# Designing a helical minibinder against a DUF1667 domain

The target is a DUF1667 domain-containing protein from Clostridia, possibly one domain of a longer chain.

Target sequence: MQTTKVTCVICPVGCEIEVDHELVNGVETVKEVRNNKCPRGLKYASAEVVNPERVLTSTVRINGGEFARIPVKSEKPVPKSSLFECMKQIRQITVTSPVKMGDVIIPNVAGTGINIIATHNG

Starting minibinder sequence: SSDEKEFKQELAALFYALMEANMEDLVKKNRKAADAAYRKFSRLAQSSDGSPEELLKDIIKEAAKTLPGIDPDALAQLAKQAMEEASAS

A model of the two together, with the target as the first chain:
Amino acid sequence: MQTTKVTCVICPVGCEIEVDHELVNGVETVKEVRNNKCPRGLKYASAEVVNPERVLTSTVRINGGEFARIPVKSEKPVPKSSLFECMKQIRQITVTSPVKMGDVIIPNVAGTGINIIATHNG
Amino acid sequence: SSDEKEFKQELAALFYALMEANMEDLVKKNRKAADAAYRKFSRLAQSSDGSPEELLKDIIKEAAKTLPGIDPDALAQLAKQAMEEASAS
Repeated sequence: MQTTKVTCVICPVGCEIEVDHELVNGVETVKEVRNNKCPRGLKYASAEVVNPERVLTSTVRINGGEFARIPVKSEKPVPKSSLFECMKQIRQITVTSPVKMGDVIIPNVAGTGINIIATHNG
Repeated sequence: SSDEKEFKQELAALFYALMEANMEDLVKKNRKAADAAYRKFSRLAQSSDGSPEELLKDIIKEAAKTLPGIDPDALAQLAKQAMEEASAS
């Protein structure tokens, strides 16, 4: 049994939610959730413990542009467990100018089904 | 360390990327100013003679001038995060 504290960012209150969880058959399983002030906070905190996701922000190298690097992000949150492989792919890529904001830099990064997109022209 | 120039250019682009991600409404409402900020951060990195930490201080000042209304503590946190993530590369 392990307790994790999650600050809820879904609800305007900003609840500090406590989630009791343990591995059951190799899967993180929620046992109890405390201090949530709204139903969406309960769902958010549970999901953070079971399968945490986050928007990946990074940069890629660009040739032929005004500057050497352009900013990128994942189009949707990626599983936290995939971040290392995502960053590995991002670090290996070099793009060629021109690049427009919103262009897909890496489709289906690390097999997540999620694209890495440029957040500025290059 | 032959790569310090490249590291500084990464810091500037990463700071912008983190600003875009964490202050999305501000950036969207001020697209032209955000574009100007990216260019200014990148130029500061190109001409930086100081440490990466000095560069980030200059970037924070430029962000505050170019996109007014940002909490200074938020800019400091973005700079800290950019340094940590770029150093982990």

Every structure, contact and ranking described here, whether better, worse or unchanged, was computed and not measured in a laboratory.

## The middle of helix 1 and the start of helix 3

The first variant carried the substitution Y16L, on helix 1 of the binder. It ranked far worse than the starting design, which therefore remained the best design so far. Y16 had rested against two target residues, P71 in a strand and H120 in a loop. L16 kept P71 but lost H120. Leucine is greasy but has no aromatic ring, and the loss of that ring's broad face probably contributed. Contacts made by the binder's E20, Y38 and R43 also dropped out, so the whole decline cannot be pinned on H120.

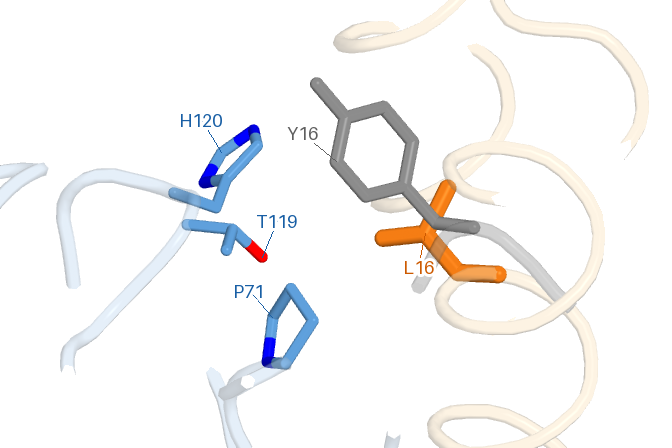
Close-up of Y16L near target residues P71, T119 and H120, with the old side chain in gray, the new one in orange and the target's residues in blue. Dashes in these pictures mark polar contacts in a single prediction; only those that persist from model to model count as bonds in the text.

The next variant tested L14F, also on helix 1, against the same starting design. Predicted affinity fell, and the substitution was not kept. L14 had sat against T59, a strand residue of the target, whereas F14 met the neighboring T57 instead. The binder's E10 gained a hydrogen bond to T59, but R39 lost its contact with the target's F67. Phenylalanine is bulkier than leucine, so a likely reason is that the larger ring did not fit this spot as well.

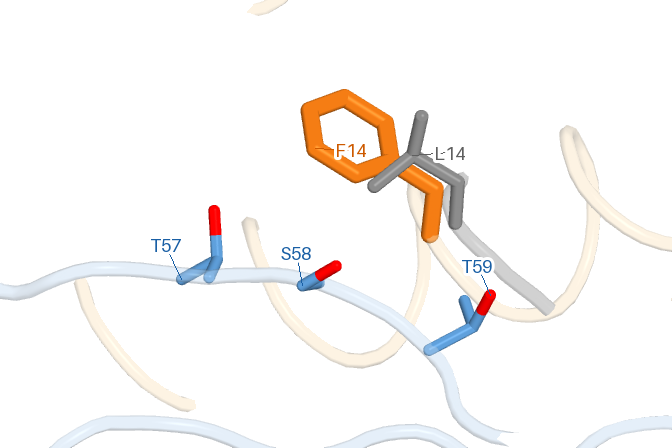
Close-up of L14F near target residues T57, S58 and T59.

On helix 3, the substitution R31F replaced a long, positively charged side chain with an aromatic one. The variant was computed to be strongly unfavorable, and R31 was retained. In the starting design R31 lay against the target's loop residue M101. F31 had no lasting contact with the target, and the whole binder settled in a shifted position. Contacts from E20 and R43 disappeared as well. The loss of arginine's charge and reach may have mattered, but with the pose itself moving, the contacts cannot isolate a cause.

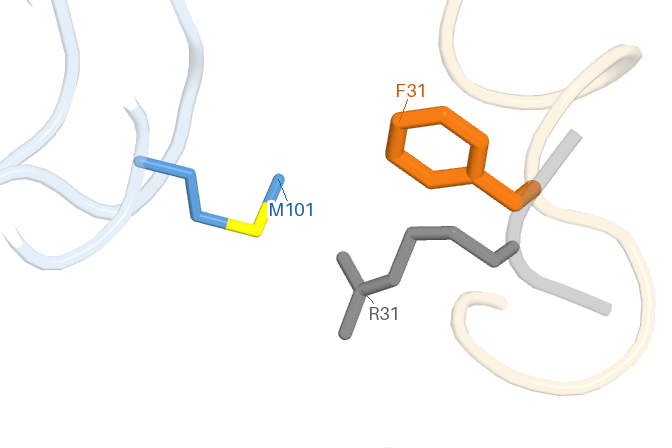
Close-up of R31F near target residue M101.

## The first turns of helix 1

Q9Y changed a residue near the beginning of helix 1. This variant ranked better than the starting design and became the best design so far. Q9 had made only slight contact with the target's A68 and R69, while Y9 sat firmly against both. Tyrosine's larger aromatic side chain plausibly covered more of this surface. E20 also gained a hydrogen bond to T119. On the other side of the ledger, R43 lost its salt bridge with the target's E66, and both R43 and Q46 lost contact with F67. The predicted gain came despite those losses.

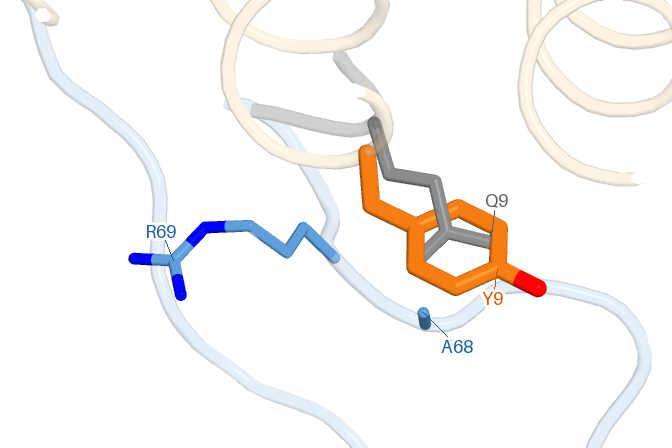
Close-up of Q9Y near target residues A68 and R69.

With Y9 now in place, E6I was tried one turn earlier on helix 1. It was expected to hurt binding badly and was set aside. E6 had formed a salt bridge with R61, a positively charged strand residue of the target. I6 made no stable contact there, and E20's hydrogen bond to T119 was also lost. Isoleucine carries no charge, so it could not replace the attraction between E6 and R61, which is the most likely reason for the drop.

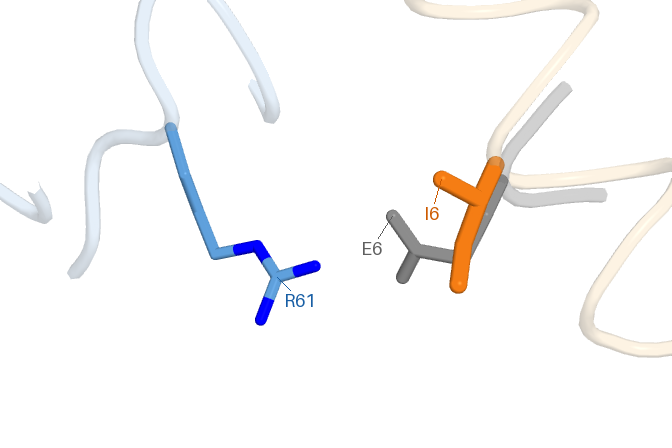
Close-up of E6I near target residue R61.

## Positions 31 and 20, facing M101 and T119

R31Y was made on the best design so far, the one carrying Y9. It ranked far worse, and R31 stayed. Like phenylalanine at this position, Y31 lost the contact with M101 and came with a shifted pose. This time E10 lost R69, L14 lost T59 and A17 lost P71, all on helix 1. Tyrosine has a hydroxyl group that phenylalanine lacks, but this polar addition did not rescue the position. Both results suggest that an aromatic ring is a poor stand-in for arginine here, though the single contact with M101 hardly explains so large an effect.

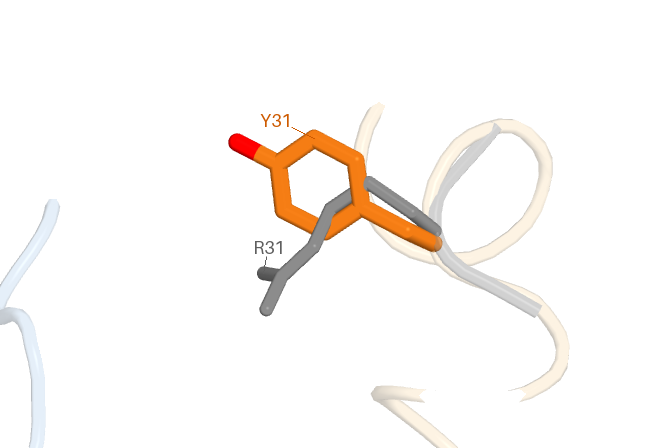
Close-up of R31Y with the old binder laid onto the new pose, where no target residue is close enough to be drawn.

E20A trimmed a charged side chain on helix 1 down to a small, nonpolar one. The variant ranked about level with the best design so far, which was left unchanged. E20 had held a hydrogen bond to T119, a loop residue of the target, and A20 made no steady contact at all. Since that bond vanished at no visible cost, it was probably contributing little to the predicted affinity.

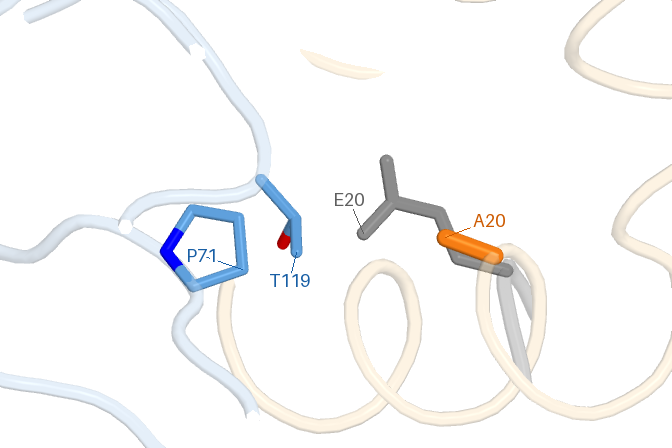
Close-up of E20A near target residues P71 and T119.

## Position 38, at the center of helix 3

Y38T replaced a large aromatic residue on helix 3 with a small polar one. The variant ranked far worse and was dropped. Y38 had lain against the target's F67 and H120, and its side chain had made a hydrogen bond to the backbone of R69. With T38, the binder could no longer be placed on the target with any confidence, so no new contacts can be read. Threonine is too small to fill the space of a tyrosine ring, which may be why the predicted complex fell apart.

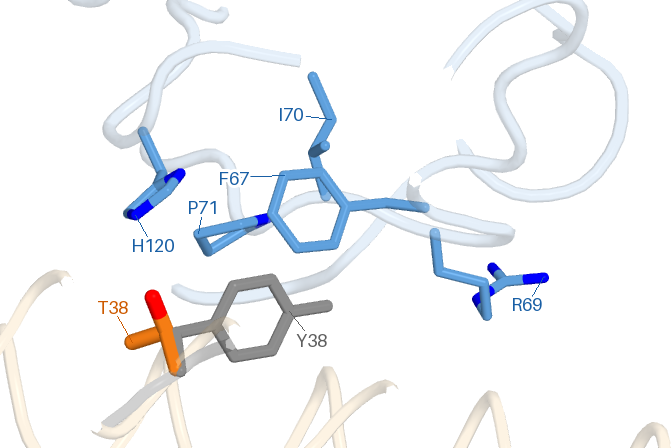
Close-up of Y38T, laid onto the earlier design's pose, near target residues F67, R69, I70, P71 and H120.

Y38N put a different polar residue at the same position. It, too, was computed to be highly unfavorable, and Y38 was kept. Once more the prediction gave no trustworthy placement of the binder. Asparagine can form hydrogen bonds but has no ring, so polarity alone did not appear to be enough at this position.

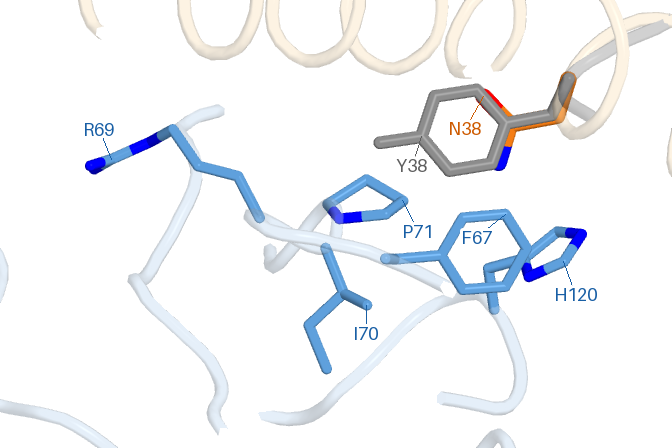
Close-up of Y38N, laid onto the earlier design's pose, near target residues F67, R69, I70, P71 and H120.

## Positions 18 and 9 on helix 1

L18Q exchanged a greasy side chain on helix 1 for a polar one of similar length. Predicted affinity fell, so L18 remained. L18 had only grazed the target's T57, while Q18 made fuller contact with it. L14 gained contact with S58, and E20 traded its hydrogen bond with T119 for a salt bridge with K73 of the target. On paper these contacts look no poorer than before, so they do not explain the lower rank.

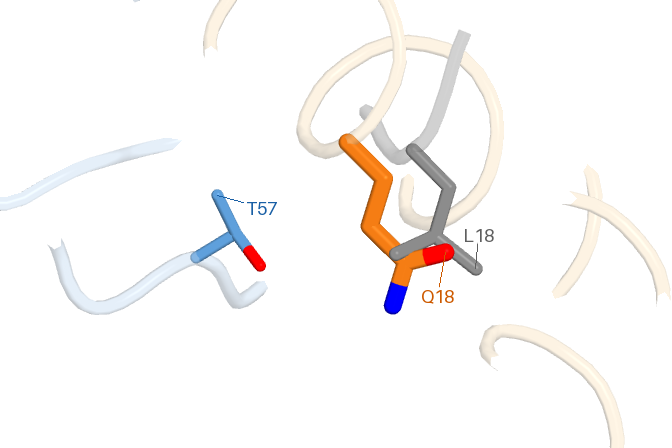
Close-up of L18Q near target residue T57.

Y9V then revisited the position where tyrosine had replaced glutamine. The variant ranked worse than the best design so far, and Y9 stayed. Y9 touched both A68 and R69, but V9 reached only R69. Valine is much smaller than tyrosine, and its shorter reach probably cost the contact with A68.

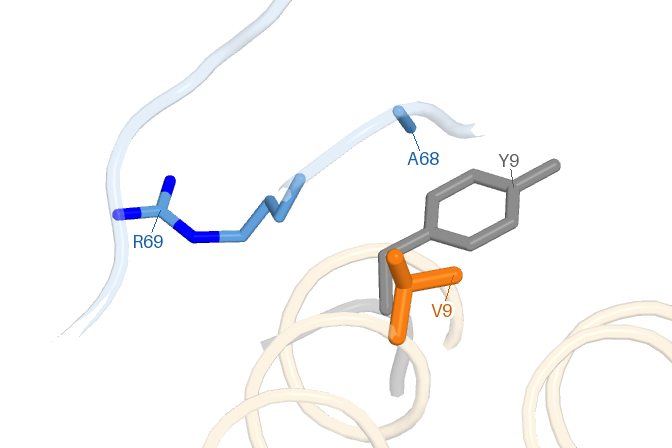
Close-up of Y9V near target residues A68 and R69.

## Around F67, R69 and T59

Y38F removed only the hydroxyl group from the tyrosine on helix 3 and left the ring. This variant ranked better, and it became the best design so far, now carrying both Y9 and F38. Y38's hydrogen bond to the backbone of R69 was gone, but F38 still sat against F67 and H120 and added P71. A nonpolar ring seems to suit these neighbors, and the lost hydrogen bond was evidently not essential to the prediction.

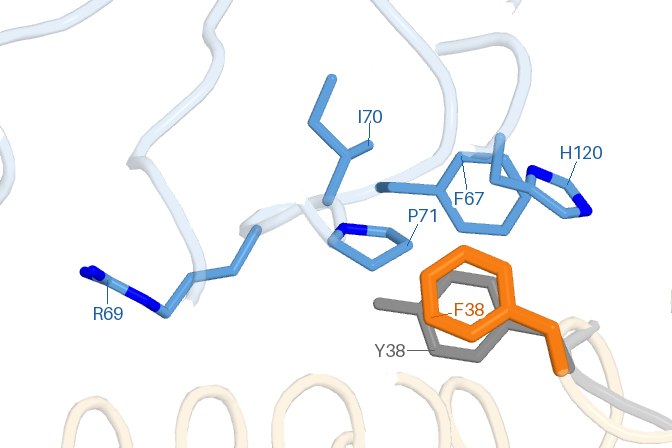
Close-up of Y38F near target residues F67, R69, I70, P71 and H120.

Y9N was tested on this updated design. It came out about even, so Y9 was retained. N9 kept the contact with A68 but gave up R69, and on helix 3 the side chain of Q46 gained a hydrogen bond to the backbone of E66. That new bond may have offset the loss, although the contacts cannot prove it. Here, at least, a ring at position 9 was not strictly required.

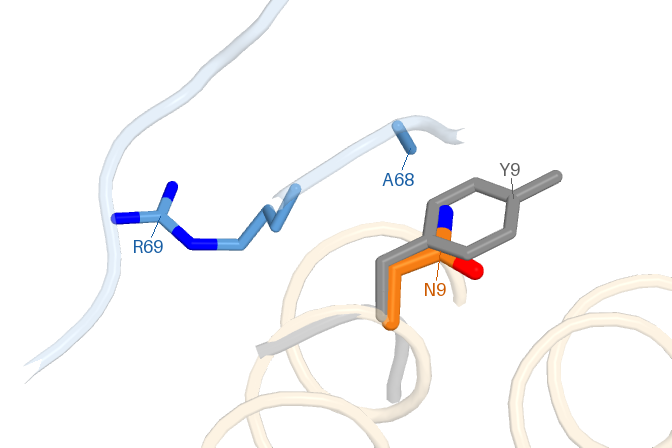
Close-up of Y9N near target residues A68 and R69.

E10H, one residue further along helix 1, also left the ranking essentially where it was, and E10 was kept. E10 had rested against R69, whereas H10 turned to T59, touching it and forming a hydrogen bond. A13 gained I70 and E20 gained a salt bridge with K73, while L14 lost T59 and E20 lost its bond to T119. Gains and losses may simply have balanced.

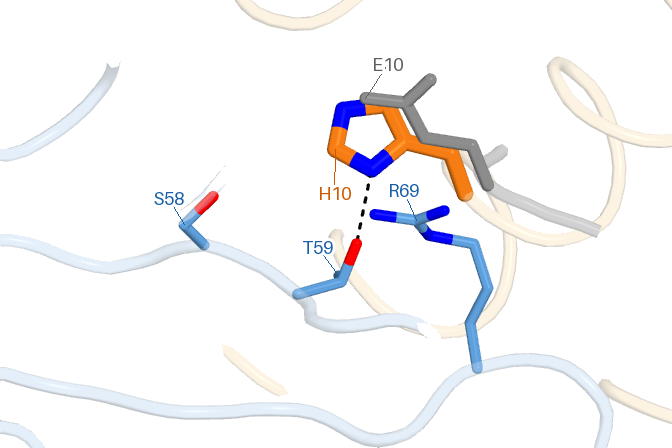
Close-up of E10H near target residues S58, T59 and R69.

## T119, T57 and the F67 loop

E20V placed a nonpolar, branched side chain where glutamate had been. The variant ranked worse, and E20 stayed. V20 lost the hydrogen bond to T119 and found no steady partner, although L18 now touched T57. Alanine had lost the same bond without a penalty, albeit in the earlier design with Y38, so the missing bond alone is a weak explanation. The contacts do not settle the matter.

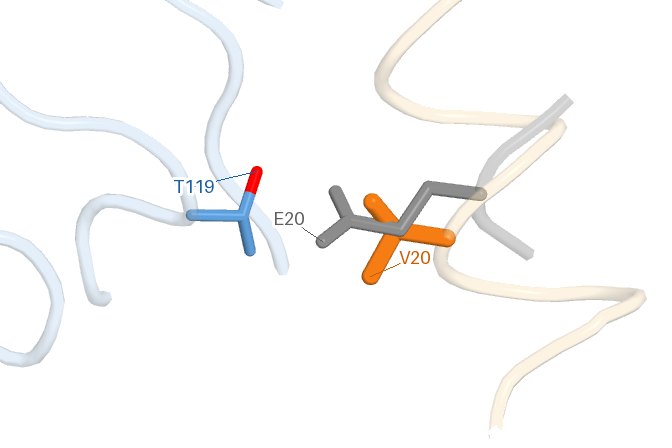
Close-up of E20V near target residue T119.

L18A shortened the leucine on helix 1 to a single methyl group. It ranked far worse, and L18 was left in place. The slight touch on T57 disappeared, as did E20's bond to T119, while L14 gained S58 and E24 gained a salt bridge with K73. Glutamine had kept the length but not the greasiness, and alanine kept the greasiness but not the size. Both results fit a need for nonpolar bulk at this position, even though L18 scarcely met the target.

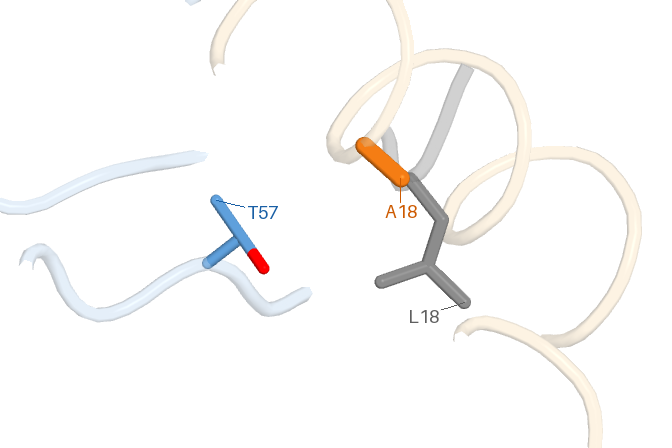
Close-up of L18A near target residue T57.

S42N enlarged a small polar residue on helix 3. It ranked about the same, and S42 was retained. Both S42 and N42 sat against the target's F67. Elsewhere, A21 gained T57 and Y9 lost R69. Two polar side chains of modest size appear to be interchangeable here.

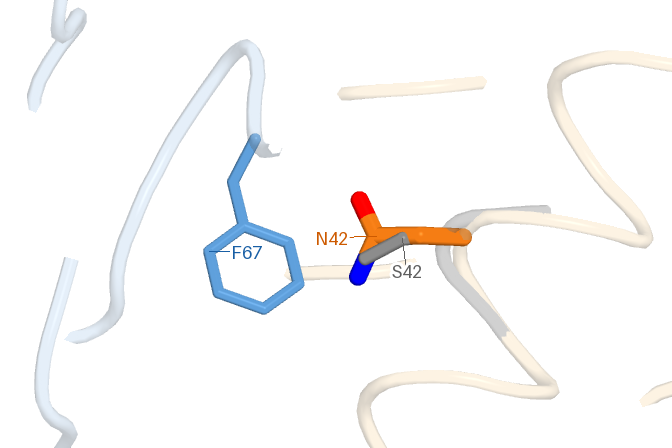
Close-up of S42N near target residue F67.

## The overall best design

The best design overall was the starting binder with two substitutions, Q9Y and Y38F. It ranked far better than the starting design.

Final minibinder sequence: SSDEKEFKYELAALFYALMEANMEDLVKKNRKAADAAFRKFSRLAQSSDGSPEELLKDIIKEAAKTLPGIDPDALAQLAKQAMEEASAS

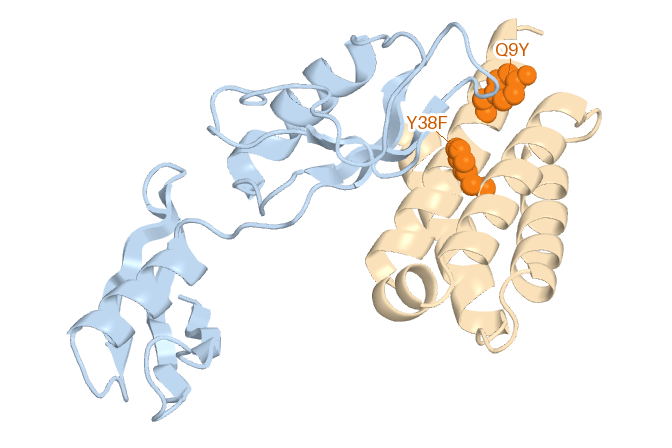
The whole final complex, with the target in pale blue, the binder in pale orange and the side chains that differ from the start shown as orange spheres.

## What this target wants from a binder

The predictions favor a two-helix grip. On helix 3, position 38 calls for an aromatic ring against F67, P71 and H120: phenylalanine was preferred to tyrosine, and small polar residues were ruled out. On helix 1, position 16 favors tyrosine over leucine beside P71 and H120, and position 14 favors leucine over phenylalanine near T59.

Charge matters at the edges. A negative side chain at position 6 pairs with the target's R61, and a greasy one there is expected to be costly. Arginine at position 31 should not be exchanged for an aromatic residue, though the reason is unclear.

Position 9 benefits from a side chain that reaches A68. Tyrosine did better than glutamine or valine, but asparagine matched it once F38 was present, so the preference is not absolute. Position 18 favors leucine's nonpolar bulk despite its faint contact with the target.

Other positions are more forgiving. Histidine at 10 and asparagine at 42 were tolerated, as was alanine at 20, where valine was not. The broader lesson is that counting contacts is not enough: some hydrogen bonds vanished without harm, while a residue that hardly touched the target proved costly to change.